Side-chain replacements in a minibinder against a bacterial DUF4442 domain-containing protein

Target sequence: MRKNLKIYNRLASLPFGRQIFSFIVCRIAPYFSTIKPQIQELKPGYAQVTIKKRRKVTNHLNTVHAIAMCNMAELAGGMMTDASVPDKSRWIPVGMTVEYLKKAKTDLTAVASGDNIEWNTEGDKKVPVEVKDTEGNLVFRAEITMNVRLA

Starting binder sequence: QDLEEKKNEAFLAVYYEPDSDSDEYFERLLQALEEDLKAYIIKLKEQIAELEEQIENEEDEEELEDLEEDHEFVREELAKAQAILKHLQQ

Computed backbone of the complex, before any changes:
């Protein structure tokens, strides 16, 4: 089992465990803290991250900034990839394509899904991330290319 | 004696060790987290004080609304951090 997934699972059984885990991730990788993210779910092949809409993550039109959505998508995709690769494997993001589909006017939820990804082989994996508003509308979509190297 | 450096070393050791899943390593992580959380609470209280001063001195209604939104967000963050710290100290 991947180290970060083990830590998440132990914390998730505790009061405030998801908040604690999110604080740990932002302590280790501080740039992610700029969106004040909450990692709501983490398991092999799945990650869910939320952010609140607030002034410091919005653009001049009072919608969530395109780059804030890229930030939360990379967090969700990276956490899901790390939870999914075989033990002692390494991974690195090597590209991301994004589509801005609708104005982001609410709090947002990013979901990375990896159920159709073959994690036990080397090479580039295409990691899809969808970002939805509180009404369930898809506002942003990313495809992250993750290069996986096995032990 | 650099307490901050030793706290960071324990934190990173748990994160970067390949097979660190023992109860001992997890307890070290929680201890390092407690110290980081205390420091974070201090910073949040300082931010609240700064925002309260800015709100008291601001006359523009639109800027006041932005400052009040930030103030509420930081107060909510403080309440969460304090609740977590209380739980960790049980």
């Amino acid at each position: 089992m991947r180290k970060n997934l083990k830590i998440y699972n132990r914390l998730a059984s505790l009061p405030f465990g998801r908040q604690i885990f999110s604080f740990i991730v932002c302590r280790i990788a501080p740039y992610f803290s700029t969106i004040k993210p909450q990692i709501q779910e983490l398991k092999p092949g799945y990650a869910q991250v939320t952010i609140k809409k607030r002034r410091k993550v919005t653009n001049h039109l009072n919608t969530v900034h395109a780059i804030a959505m890229c930030n939360m998508a990379e967090l969700a995709g990276g956490m899901m990839t790390d939870a999914s690769v075989p033990d002692k494997s390494r991974w690195i993001p090597v590209g991301m394509t994004v589509e801005y589909l609708k104005k982001a006017k609410t709090d947002l939820t990013a979901v990375a899904s990896g159920d159709n990804i073959e994690w036990n082989t080397e090479g580039d994996k295409k990691v899809p991330v969808e970002v939805k508003d509180t009404e369930g509308n898809l506002v942003f979509r990313a495809e992250i290319t993750m290069n996986v190297r096995l032990a | 004696q650099d307490l901050e450096e030793k706290k960071n070393e324990a934190f990173l050791a748990v994160y970067y060790e390949p097979d660190s899943d023992s109860d001992e390593y997890f307890e070290r992580l929680l201890q390092a987290l407690e110290e980081d959380l205390k420091a974070y609470i201090i910073k949040l209280k300082e931010q609240i004080a700064e925002l309260e001063e800015q709100i008291e001195n601001e006359e523009d209604e639109e800027e006041l609304e932005d400052l009040e939104e930030d103030h509420e967000f930081v107060r909510e963050e403080l309440a969460k951090a304090q609740a977590i710290l209380k739980h960790l100290q049980q």

Every structure and binding effect described here was computed, and none was measured.

1. Of the starting design and its A83->M, I84->F variant, the better predicted binder was the starting design, which remained the parent for the next candidate. In its helix 3, A83 rested against target F16, and I84 against target F16 and I20. The variant could not be placed reliably on the target. Both new side chains were hydrophobic but larger, so one or both may have crowded this patch.

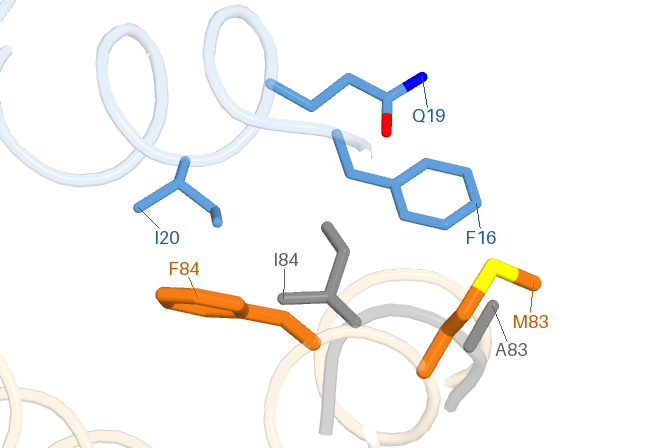
Binder I84->F and A83->M near target F16, Q19 and I20, with old side chains gray, new ones orange and target residues blue. In every panel, a dashed line is a polar contact in that particular model; the text follows the consensus of the predictions, so the two can differ.

2. With L37->A and L88->S, predicted binding deteriorated sharply versus the parent. Binder L37 in helix 2 had only grazed target F23, as L88 in helix 3 had grazed target I20, and the variant gave no dependable complex. Such light contacts did not explain so large a loss, although the leucines may also have supported the binder's own fold.

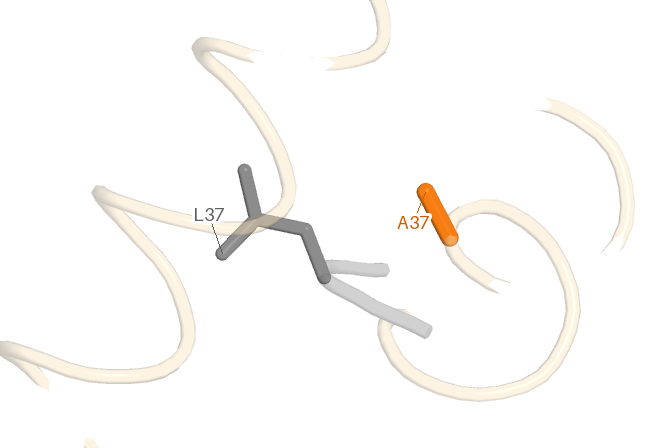
Binder L37->A, with no target residue near enough to be drawn.

3. For F26->L with F73->Y, the binding outlook was likely neutral, and the parent was kept. In helix 2, binder F26 had lain against target R10 and L11, whereas leucine met I7 and R10. In helix 3, the ring at binder position 73 kept target R54 and traded K36 for K52. The binder shifted, gaining a hydrogen bond from its S20 to target K3 but losing contacts with target R27 and I28. These gains and losses may have cancelled.

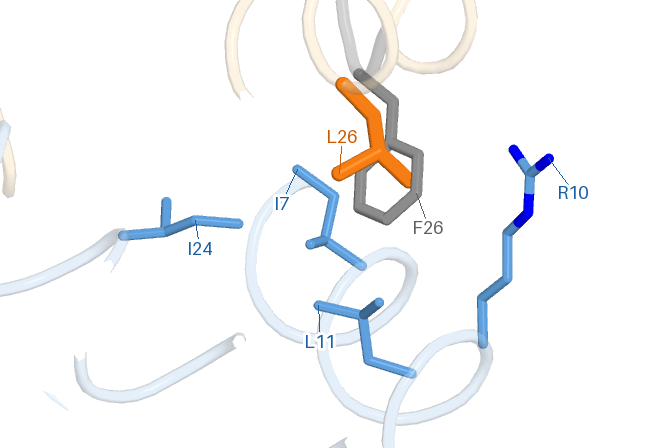
Binder F26->L near target I7, R10, L11 and I24, with the old binder laid onto the new pose.

4. Under E17->M and F26->Y, the binder's predicted affinity moved downward. Its loop residue E17 had made a backbone hydrogen bond to target K3, and its F26 had covered target R10 and L11. No trustworthy arrangement emerged for the variant. Removing a negative charge near a lysine could have hurt, as could adding a hydroxyl beside a leucine, but the two effects were not separated.

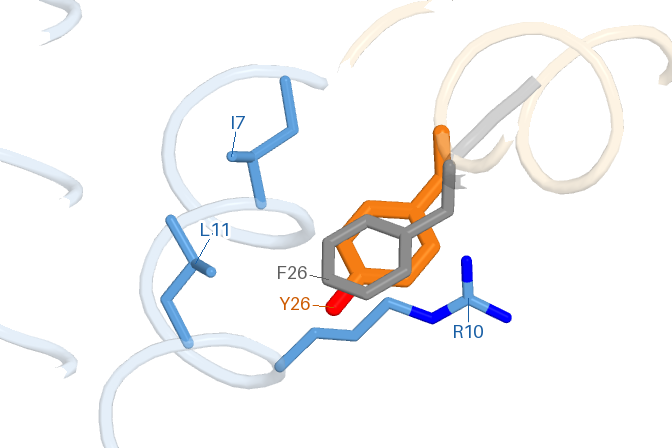
Binder F26->Y beside target I7, R10 and L11.

5. Between the parent and the E69->D, D70->P variant, the prediction favored the parent. In binder helix 3, E69 had only brushed target K53, R54 and R55, while D70 formed a salt bridge with R55. The variant's position on the target was uncertain. Proline cannot form that bridge and lacks the backbone NH that a helix needs for hydrogen bonding, which made it a plausible but unproven cause.

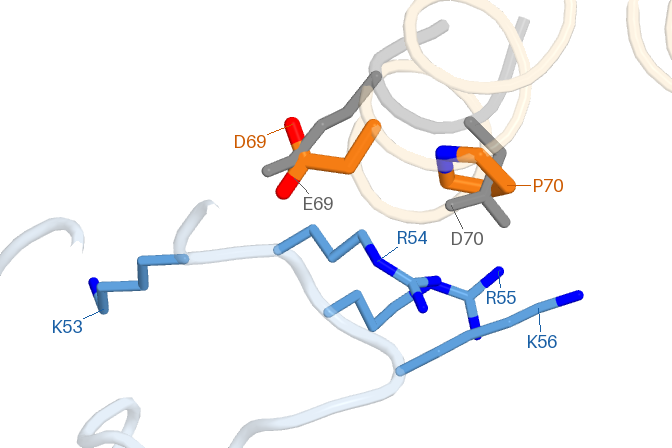
Binder E69->D and D70->P near target K53, R54, R55 and K56, with the variant laid onto the parent's pose.

6. With S20->F and E69->D, predicted binding improved greatly, and this candidate became the parent. The binder's loop serine had made no lasting target contact, but phenylalanine lay against target K3 and K6. Lysine has a long hydrocarbon stem beneath its charge, which offers a ring a surface to cover. Binder D69 had no steady partner, losing the faint contacts of E69. The new ring therefore seemed the likelier source of the gain, though it was not tested alone.

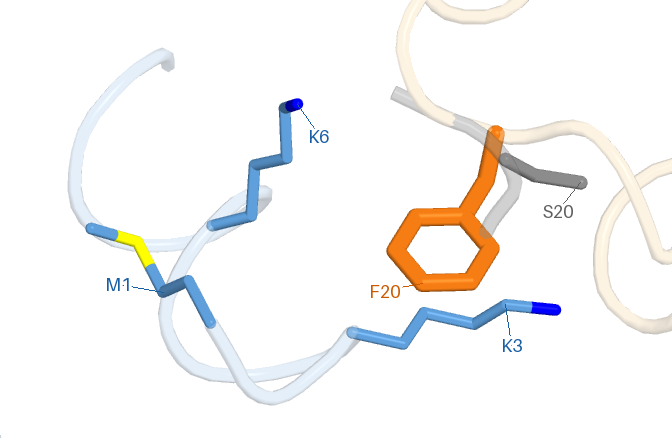
Binder S20->F beside target M1, K3 and K6.

7. The binding outlook for Y25->E with H87->Y was likely negative relative to the new parent. Binder Y25 in helix 2 had skimmed target K3 and I7, and glutamate held neither. In helix 3, binder Y87 met target P15 and F16 just as histidine had. The binder shifted, however, and lost its F11 packing against target I24 and R27 and its Y15 backbone hydrogen bond to target K3. Those losses may have outweighed new contacts elsewhere.

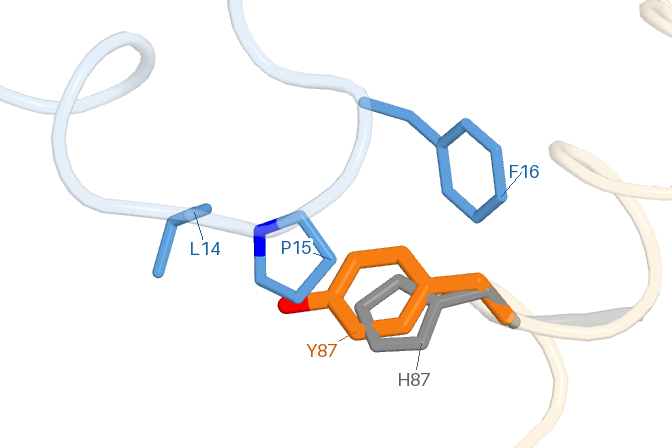
Binder H87->Y beside target L14, P15 and F16.

8. Under F26->I and L29->S, computed affinity dropped steeply. In the parent's helix 2, F26 spanned target R10, L11 and L14, but isoleucine reached only R10. Binder L29 had pressed against target I7, whereas serine merely grazed I24. The binder again shifted and gave up contacts made by its F11 and Y15. Shrinking both side chains, and making one polar, probably left this hydrophobic stretch of the target poorly covered.

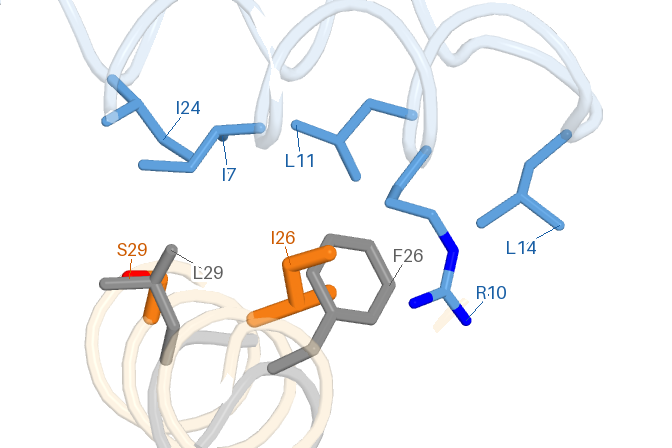
Binder F26->I and L29->S among target I7, R10, L11, L14 and I24.

9. Of the parent and the L37->T, A83->T variant, the variant was by far the better predicted binder, and it became the parent. Binder T37 kept the leucine's contact with target F23, while T83 lost the alanine's contact with target F16, so the local changes did not explain the gain. Elsewhere, binder L12 met target I28, binder Y40 met target R27, and binder D69 formed a salt bridge with target R55, while some other packing was lost. The benefit may have been indirect, and neither threonine could be credited alone.

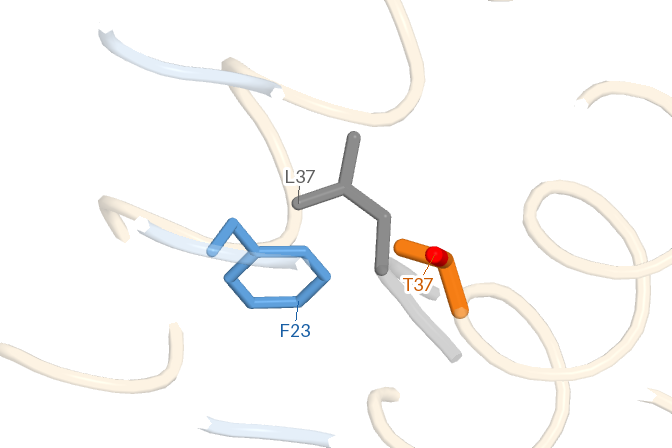
Binder L37->T beside target F23.

10. With Y25->W and L29->I, modelled binding deteriorated versus the parent. The larger ring at binder position 25 turned a glancing contact with target K3 and I7 into closer packing. However, binder I29 lost the leucine's hold on target I7, and binder F20 came away from target K6. Isoleucine branches nearer the backbone than leucine, so their equal size may not have given equal reach.

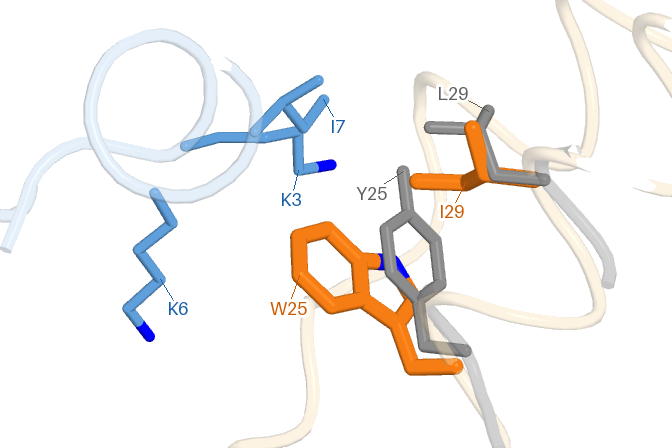
Binder Y25->W and L29->I near target K3, K6 and I7.

11. For D23->E with I84->L, the predicted binding outlook was strongly negative. Binder E23 in helix 2 preserved the salt bridge to target R10, and binder L84 kept target I20 and F23 while losing Q19. Farther away, binder E4 and Y40 let go of target R27, and binder T37 of target F23. The local changes looked too small for the result, suggesting that these conservative replacements disturbed the wider fit.

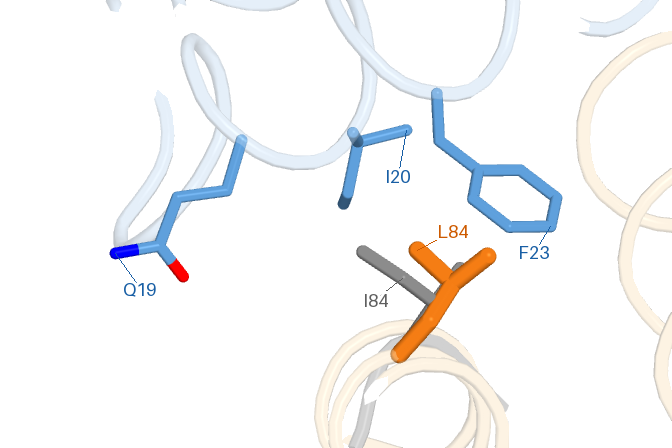
Binder I84->L beside target Q19, I20 and F23.

12. Under L29->Q and H87->Y, expected affinity fell far below the parent's. Binder L29 had sat against target I7, and binder H87 against target F16, but no convincing complex was found for the variant. A polar amide is a poor partner for isoleucine, so position 29 was a reasonable suspect. H87->Y had also appeared in the unfavorable candidate 7, however, and could have contributed.

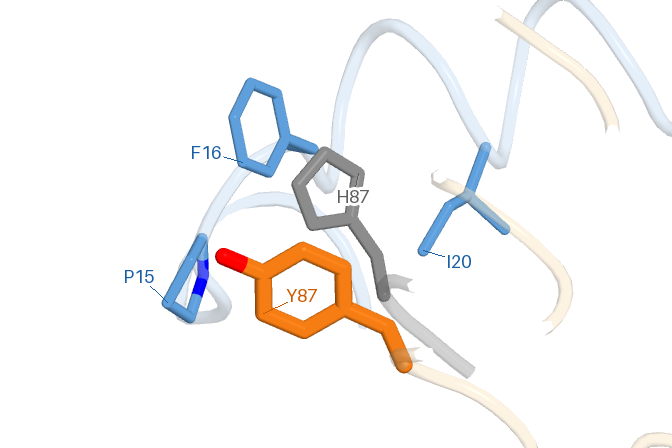
Binder H87->Y near target P15, F16 and I20.

13. Between the parent and the Y15->Q, D69->E variant, the parent was predicted to bind much better. In helix 1, binder Y15 had touched target K3, I7 and I28 and hydrogen-bonded to N4. Glutamine retained only the I28 contact and a backbone hydrogen bond to K3. Binder E69 formed salt bridges with both target R55 and K56, where D69 had bridged only to R55. The loss therefore more plausibly came from removing the tyrosine, which supplied both a broad ring and a polar tip.

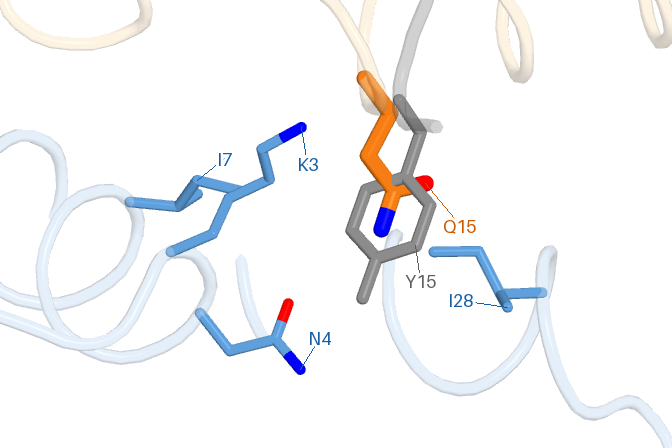
Binder Y15->Q among target K3, N4, I7 and I28.

14. With F26->Y and D36->Y, predicted binding weakened relative to the parent. Binder Y26 kept the contacts with target R10 and L11. In helix 2, binder Y36 exchanged the aspartate's salt bridge to target R27 for a hydrogen bond and packing against R27 and F23. Binder E4 also lost its bridge to that arginine, and binder T37 and Y40 lost packing nearby. A bulky neutral ring may have been a poor substitute for charge pairing, though Y26 could have shared the blame.

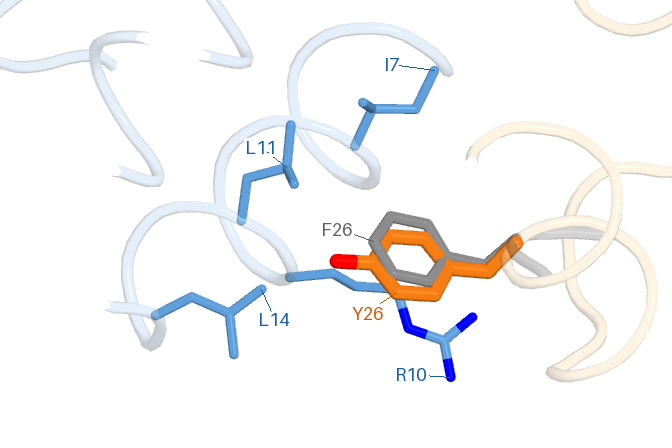
Binder F26->Y near target I7, R10, L11 and L14.

15. The binding outlook for F20->Y with Y40->H was likely neutral, so the parent stayed. Binder Y20 still covered target K3 and K6, and it added packing with R2 and a hydrogen bond to the backbone of M1. In helix 2, binder H40 stayed against target R27 and gained a hydrogen bond to it, but lost the tyrosine's contact with F23. Either both replacements were tolerated or their effects offset each other.

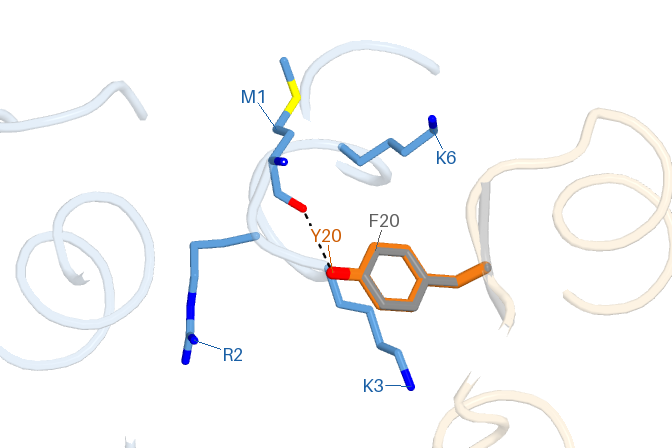
Binder F20->Y beside target M1, R2, K3 and K6.

16. Under F26->D and L33->S, modelled affinity moved sharply downward. In helix 2, binder F26 had covered target R10 and L11, and binder L33 had covered target F23 and I24. The variant could not be positioned with any certainty. Aspartate can in principle pair with an arginine such as target R10, but stripping away two hydrophobic side chains probably cost more than any such attraction offered.

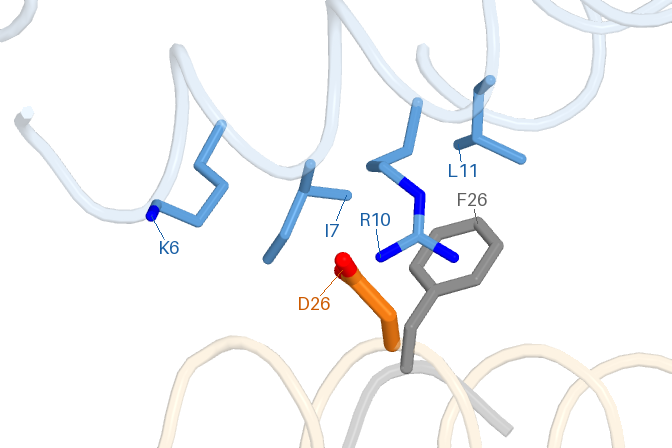
Binder F26->D near target K6, I7, R10 and L11, with the variant laid onto the parent's pose.

The best design overall was candidate 9, which carried S20->F, L37->T, E69->D and A83->T. It was predicted to bind far better than the starting design, and its interface was modelled with confidence.

Final binder sequence: QDLEEKKNEAFLAVYYEPDFDSDEYFERLLQALEEDTKAYIIKLKEQIAELEEQIENEEDEEELEDLEDDHEFVREELAKAQTILKHLQQ

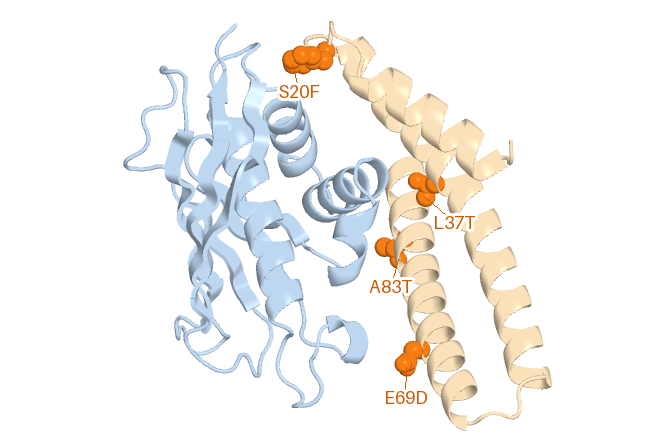
The whole final complex, with the target pale blue, the binder pale orange and the side chains that differ from the start as orange spheres.

Taken together, the predictions favored aromatic side chains against the target's N-terminal helix: tyrosine at binder position 15 for target K3, N4 and I7, and phenylalanine or tyrosine at position 20 for target K3 and K6. They also favored a hydrophobic face on binder helix 2, with F26 against target R10 and L11, L29 against target I7, and L33, T37 and Y40 around target F23. Leucine at binder position 26 was tolerated in one pairing. From helix 3, binder I84, H87 and L88 covered target F16, Q19 and I20.

Around this core, the favored design met the target's positive charges with acidic side chains. Binder E4 and D36 paired with target R27, D21 with target K6, D23 with target R10, D69 and D70 with target R55 and K56, and E76 and E77 with target K36.

Because replacements came in pairs, warnings about single positions remained inferences. The predictions disfavored candidates with polar residues at binder positions 26, 29 or 33, isoleucine at 29, no ring at 15, no acid at 36, proline at 70, a substitute for I84, tyrosine at 87, or alanine at 37 together with serine at 88.